The target was a HIRAN domain-containing protein from Clostridium, and the sequence used may represent a single domain of it. Its binding site lay mostly on beta strands, with a few loop residues contributing. The binder was a nanobody (VHH) of 123 residues.

Target sequence: MKDNVIIIGYKDTEFENDKKEKISLIKVSYLTKNNGEAIGYLPSQTTFKDLDKQRILQSLDCVPGLFEAEYGVVPGKNNKPELKVISFNFVKPIQISSLFESK

Starting nanobody: QVQLVESGGGLVQAGGSLRLSCAASGSISSLKIMGWYRQAPGKERELVAAIVLQTYIKYADSVKGRFTISRDNAKNTVYLQMNSLKPEDTAVYYCNFRLLYPGGDLFRSDEYWGKGTPVTVSS

A model of the two together, with the target as the first chain:
Amino acid sequence: MKDNVIIIGYKDTEFENDKKEKISLIKVSYLTKNNGEAIGYLPSQTTFKDLDKQRILQSLDCVPGLFEAEYGVVPGKNNKPELKVISFNFVKPIQISSLFESK
Amino acid sequence: QVQLVESGGGLVQAGGSLRLSCAASGSISSLKIMGWYRQAPGKERELVAAIVLQTYIKYADSVKGRFTISRDNAKNTVYLQMNSLKPEDTAVYYCNFRLLYPGGDLFRSDEYWGKGTPVTVSS
């Protein structure tokens, strides 16, 4: 299942936790279609770790941008089935920075 | 706003069969997960079977090959066919619907539960 999203930004993070384990993740901020519960578009965030992070980074050709998001079933808490964005395919850039400029 | 009504539970001898039904009322989107959970006395509620987006079906290992989940979208109804029943299948069975909304890390959902239908399997 696929849907259009706007990726507004991402944060690449690496650190060690208290157990001295390397934590490598990316947090991607994006907008989806309005579900009718809000005025406008509320931001969402999704996280990818380790090998998934590397794959996702390679797909983020230009941010901010329009992307096609692919959904997948993942295990949740207590092995409960959940849905998540599992990949992004770049469509086109979205220019935002100039919108903050006064004229 | 969604109400779930289970039926089909009861007392059955080991080796027998039961068919549970769960009818949903109200406005139901196609972006949903439908499922069955059960809770035996003194135990935590556990997933039995789920249908995700009409295409992906997940079963608990303990029921694979014996239980079959199915649906009738026209009636907003989900079924659980339980064959070769064992005493360890004795539990209260709960219907669960989750209406999904794209976004977030894991998709957000509105979750609805039935009141439960007891199933007793005698040896």

Residues were numbered sequentially along each chain, without an antibody numbering scheme. All structures and binding effects came from computer modelling, and none was measured.

On the target, the site included Y30, the stretch from S44 to T47, Y71, V73 and the stretch from N79 to V85, offering both hydrophobic and charged side chains. The nanobody reached it mainly through CDR3, with help from CDR2. Each candidate was made from the best design so far, called the template, and compared with it.

The first candidate carried G104I+F107M in CDR3. The backbone of G104 had hydrogen-bonded to target Y30 and S44, while F107 had rested against target Y71, L83, K84 and V85 and paired its backbone with L83. Predicted binding was weaker, and the template was kept. No reliable binding arrangement emerged. Isoleucine may have crowded the loop, or flexible methionine may have filled the aromatic ring's place poorly.

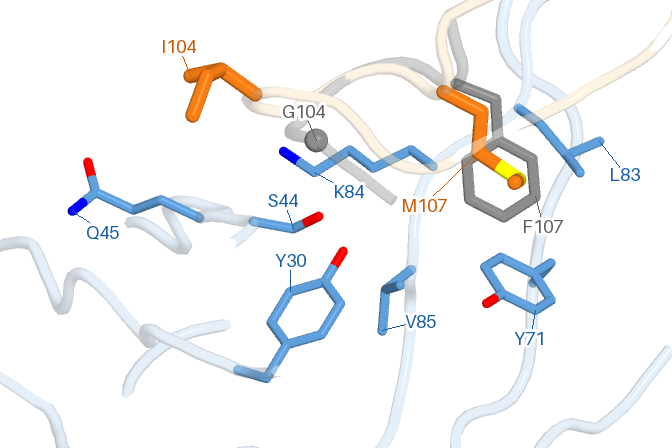
G104I+F107M near target Y30, S44, Y71 and L83, with old side chains in gray, new ones in orange and target residues in blue. Only one of the repeated predictions is pictured each time, with dashes for its possible hydrogen bonds; the description keeps to bonds found in a majority of the models.

K58E+P102Y altered two peripheral residues. K58 in CDR2 had only grazed target N79 and P81, and P102 in CDR3 had brushed target T32 and Y71. The predicted effect was negative, so the pair was dropped. The model could not place this candidate with confidence. Such light contacts explained little, although removing proline could have loosened CDR3.

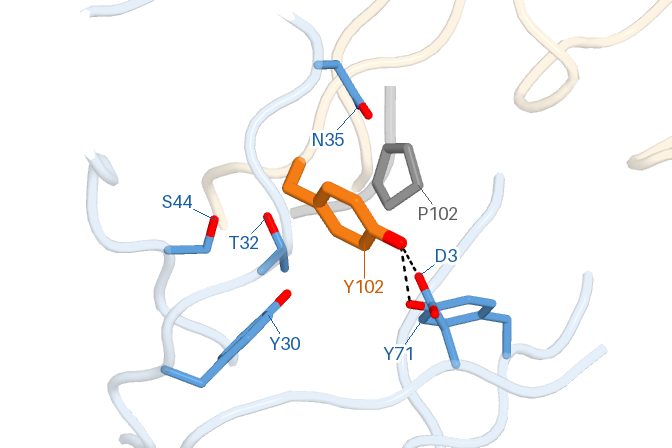
P102Y beside target Y30, T32, N35 and Y71.

V52I lengthened a CDR2 side chain that lay against target V73. Predicted binding was essentially unchanged, and the template retained valine. Isoleucine still met V73 and also reached target P81. There seemed to be room for the extra carbon, but an added contact did not in itself bring a gain.

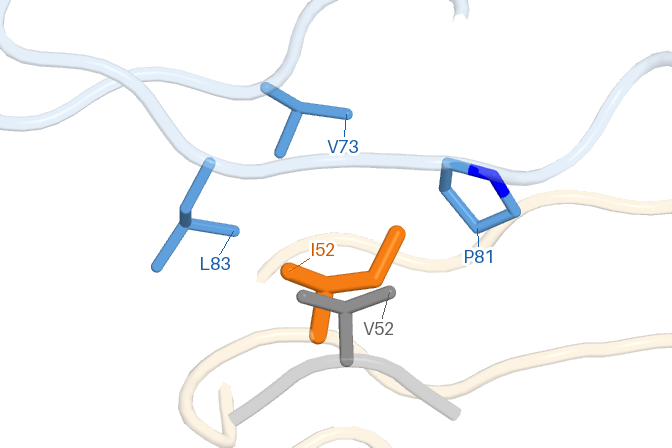
V52I with target V73, P81 and L83.

L99N put a polar amide at a CDR3 position that had no lasting contact with the target. It was predicted to be helpful, and this candidate became the template. Asparagine made no persistent contact either, so the interface gave no explanation. An indirect effect on the shape of the loop was one possibility.

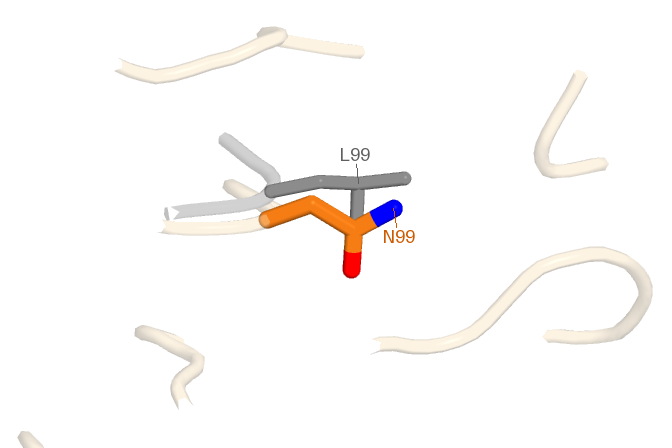
L99N, with no target residue near enough to be drawn.

D105P+F107D changed the middle of CDR3. D105 had paired its backbone with target Q45, packed against and hydrogen-bonded to T46, bonded to the backbone of T47 and formed a salt bridge with K84. F107 had occupied the target patch around Y71, L83 and V85. Predicted binding was much weaker, and both replacements were discarded. No dependable model of the complex resulted. Proline lacks both a charge and a backbone NH, and aspartate is costly to bury among hydrophobic groups, so either could have been responsible.

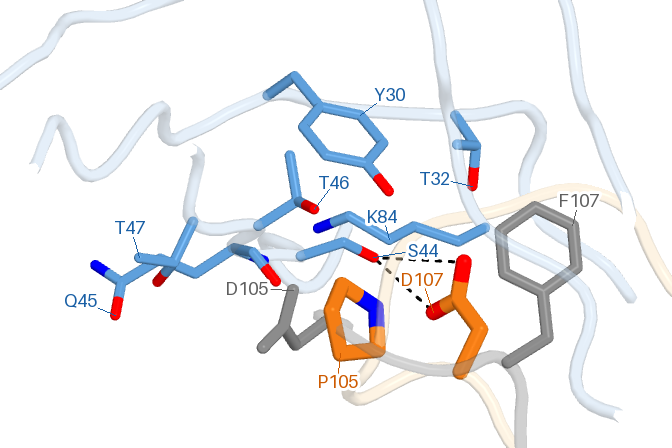
D105P+F107D with target Q45, T46, T47 and K84.

In L31G+D105L, the CDR1 residue L31 had only skimmed target Y71, whereas D105 had held its polar network with target Q45, T46, T47 and K84. The pair was predicted to be very harmful and was not kept. The binder's position became uncertain. Leucine resembles aspartate in shape but cannot make its side-chain hydrogen bonds or salt bridge, a plausible cause, though glycine might also have unsettled CDR1.

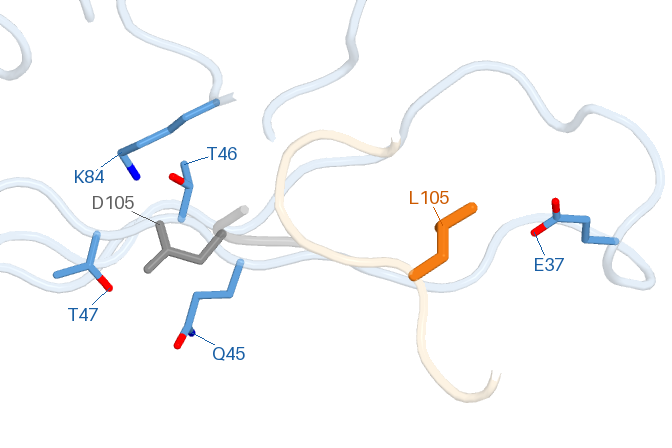
D105L, laid onto the template's pose, near target Q45, T46, T47 and K84.

K32N+L100T combined a CDR1 replacement with one in CDR3. K32 had made no regular contact with the target, and L100 had leaned on target L83. Predicted binding was stronger, and both entered the template. N32 stayed clear of the target, while T100 still touched L83. A smaller side chain apparently sufficed there, but the contacts revealed neither why the candidate improved nor which replacement mattered.

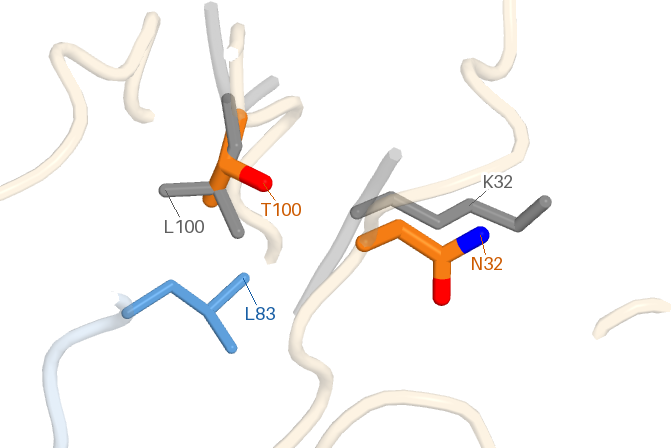
K32N+L100T with target L83.

L106I exchanged one isomer for another at a CDR3 position lying against target E82 and K84. The predicted effect was positive, and isoleucine was carried forward. It touched the same residues as leucine had. Beta-branched side chains favor an extended backbone, which may have steadied the segment between the backbone pairings of binder D105 and F107.

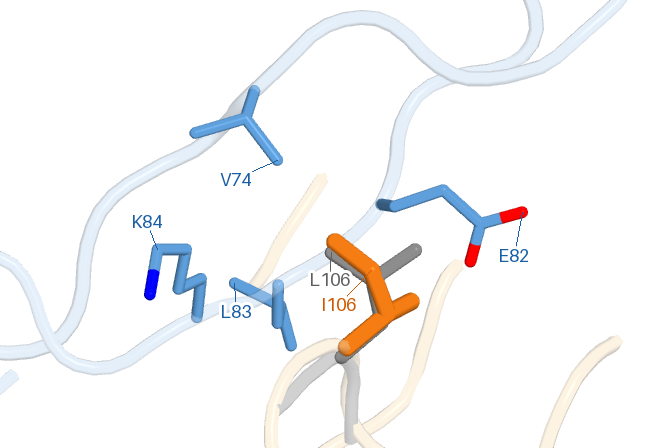
L106I among target V74, E82, L83 and K84.

D105L+R108Y replaced two charged CDR3 residues. D105 had bridged to target K84 alongside its hydrogen bonds, and R108 had formed a salt bridge with target E37. Predicted binding fell sharply, leaving the template as it was. L105 merely rested on target T47, and Y108 found no stable partner. Binder G104 lost its bonds to target Y30 and S44, and binder P102 left target Y71, although framework residue Y37 now met target K80. Removing the charged anchors probably let the loop slip.

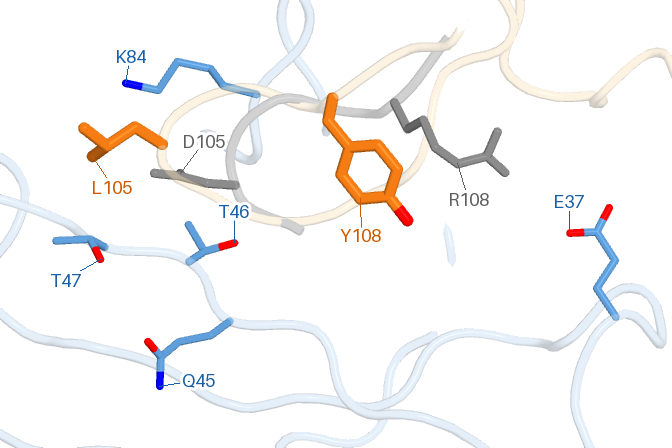
D105L+R108Y with target E37, T46, T47 and K84.

L53Y+Y56A enlarged one CDR2 side chain and trimmed another. L53 had contacted target M1 and L83, and Y56 had covered target V73. Together they were predicted to be helpful, giving a new template. Y53 kept only the contact with M1, A56 had no consistent partner, and binder V52 lost V73. However, binder I57 settled against target V73 and P81, and binder L31 against target L83. The gain may have come from this repacking, with neighbors taking over the vacated hydrophobic surface, but it could not be assigned to either replacement alone.

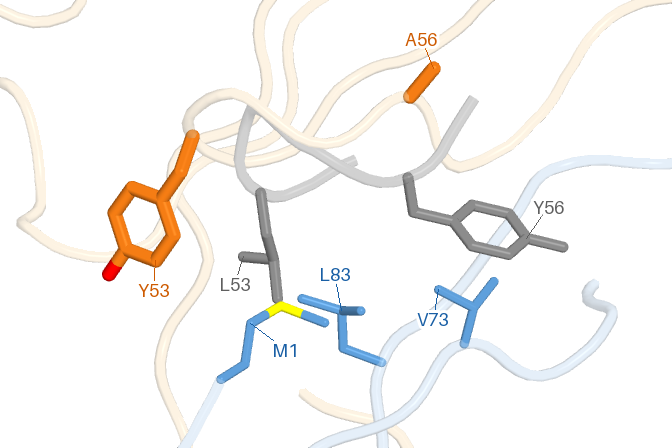
L53Y+Y56A near target M1, V73 and L83.

I33F introduced an aromatic ring in CDR1, where isoleucine had sat against target L83. The predicted effect was strongly negative, so isoleucine stayed. The model found no convincing placement for the binder. Several binder side chains already converged on L83, and the space probably required something close to the shape of isoleucine.

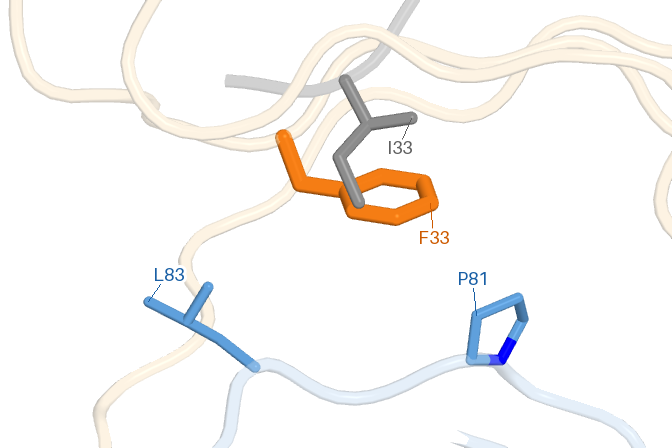
I33F beside target P81 and L83.

Y53F+G103T removed a hydroxyl from the CDR2 residue touching target M1 and added a side chain at G103, which had lightly brushed target Y30, T32 and S44. This candidate had much weaker predicted binding and was set aside. F53 still met M1, while T103 only grazed S44. Binder P102 gained contact with T32 and a backbone bond to S44, but binder G104 lost its bonds to Y30 and S44, and binder D105 no longer packed against target T46. These shifts suggested that threonine distorted the CDR3 turn, though it was not tested alone.

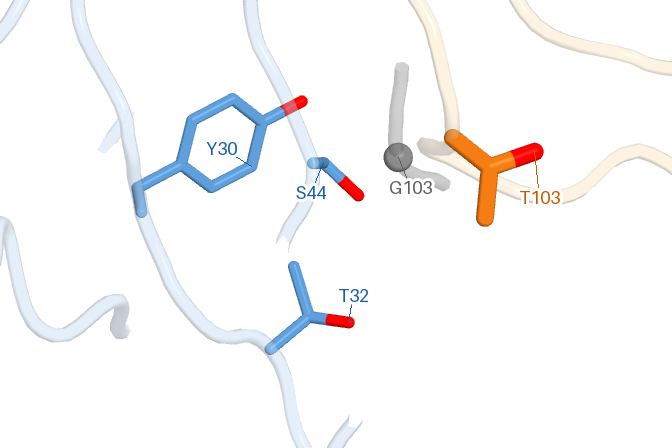
G103T near target Y30, T32 and S44.

G103E+R108N changed the same glycine, close to target Y30, T32 and S44, along with the arginine paired with target E37. It was predicted to be highly harmful and was not adopted. E103 hydrogen-bonded to target T46 and formed a salt bridge with target K84, while N108 had no lasting contact. The whole binder shifted, bringing its Q1 and S27 to target E37, separating its Y53 from target M1 and breaking the backbone bonds of its G104. The new salt bridge apparently could not compensate for the disrupted turn and the lost one.

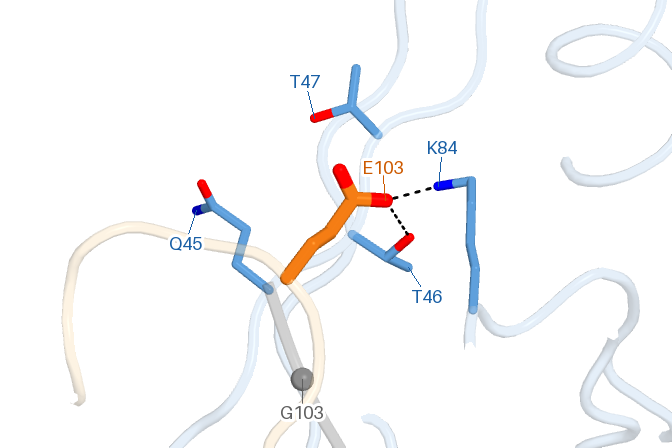
G103E with target Q45, T46, T47 and K84, the old binder laid onto the new pose.

R98G+P102G placed two more glycines in CDR3. R98 had lain along target K80, hydrogen-bonded to the backbone of P81 and formed a salt bridge with E82. P102 had rested on target Y71. Predicted binding dropped steeply, and the template stood. No trustworthy pose was obtained. The likely costs were the loss of a polar anchor and a more flexible loop, in unknown proportions.

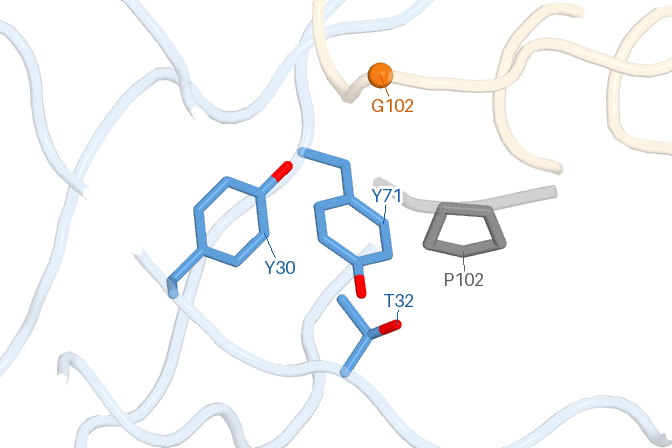
P102G, laid onto the template's pose, beside target Y30, T32 and Y71.

I33L+T100P altered a CDR1 and a CDR3 residue that both touched target L83. The predicted effect was large and negative, and neither was retained. The complex could not be modelled with confidence. Leucine branches differently from isoleucine and may have fitted poorly, while proline may have forced an unsuitable bend in CDR3.

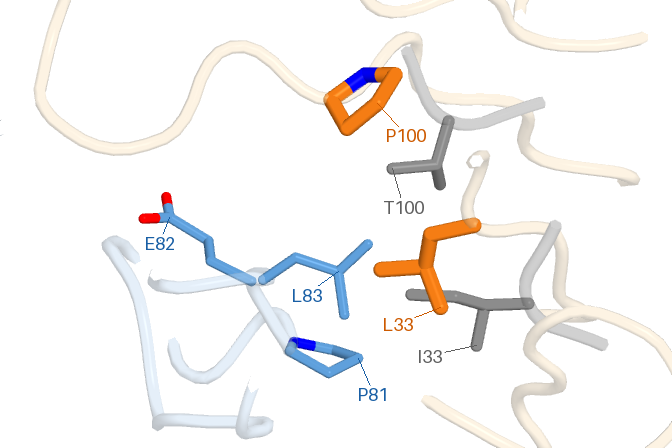
I33L+T100P with target P81, E82 and L83.

G104S+F107Y made two small polar additions. G104 had bonded through its backbone to target Y30 and S44, and F107 had nestled among target Y71, L83, K84 and V85. Predicted binding was far weaker, so the pair was rejected. The binder moved, leaving S104 against target S44 and Y107 against target L42, away from its former patch. Binder V52 gained target L83, but binder R98 stopped packing on target K80 and binder D105 lost target T46. Either the turn needed glycine or the patch had no room for a hydroxyl, and possibly both.

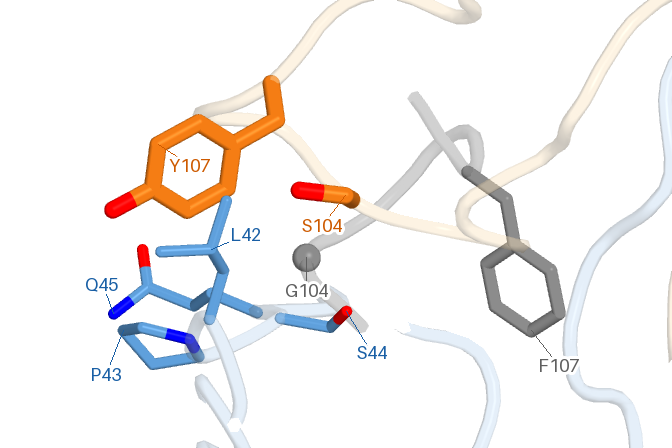
G104S+F107Y with target L42, P43, S44 and Q45, the old binder laid onto the new pose.

I106Y enlarged a CDR3 residue that, in this template, packed against target E82. It was predicted to be very harmful, and isoleucine remained. Tyrosine touched target V74 and K84 as well as E82, so the contacts alone did not explain the loss. Since leucine and isoleucine had both been accommodated, the bulky ring may have strained the neighboring backbone pairings.

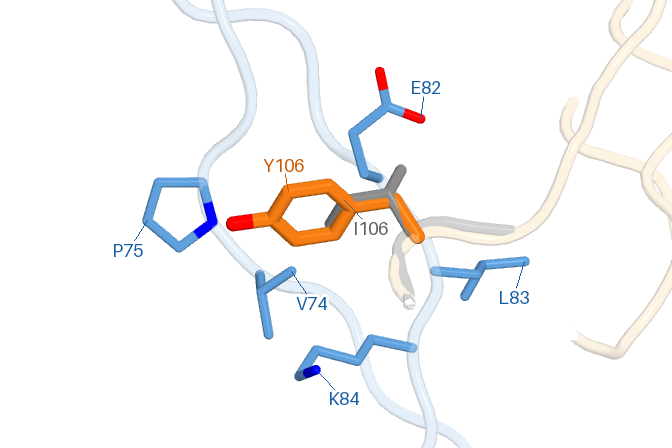
I106Y among target V74, P75, E82 and K84.

The best design overall was the template carrying K32N+L53Y+Y56A+L99N+L100T+L106I. Its predicted binding was much stronger than that of the starting nanobody, and its interface was modelled with confidence.

Final nanobody: QVQLVESGGGLVQAGGSLRLSCAASGSISSLNIMGWYRQAPGKERELVAAIVYQTAIKYADSVKGRFTISRDNAKNTVYLQMNSLKPEDTAVYYCNFRNTYPGGDIFRSDEYWGKGTPVTVSS

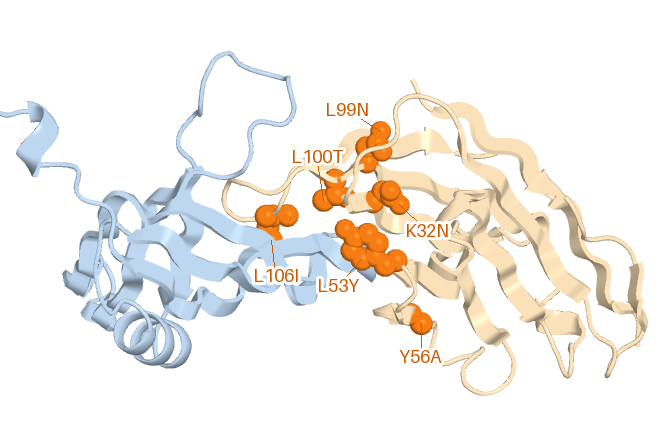
The whole final complex, with the target in pale blue, the binder in pale orange and side chains that differ from the start as orange spheres.

Overall, the predictions favored a binder whose CDR3 ran along the target's strands, with D105 pairing its backbone to target Q45 and F107 to target L83. The preferred side chains were aspartate at binder position 105, for target T46 and K84, and phenylalanine at 107, for the patch around target Y71, L83 and V85. Between them, a compact aliphatic residue did best, ideally isoleucine. Proline at 102 and glycines at 103 and 104 appeared to preserve the turn against target Y30, S44 and Y71. Complementary charges flanked this core, with binder R98 facing target E82, binder R108 facing target E37 and binder E111 facing target K80. Most of these preferences rested on paired replacements, so individual contributions remained uncertain.

Around target L83, the predictions favored modest side chains, namely binder L31, I33 and T100. CDR2 allowed more freedom, with hydrophobic coverage of target M1, V73 and P81 surviving a change of partners. They argued against aromatic rings at binder positions 33 and 106, side chains on the turn's glycines, and removal of the charged anchors, even when new contacts appeared in exchange.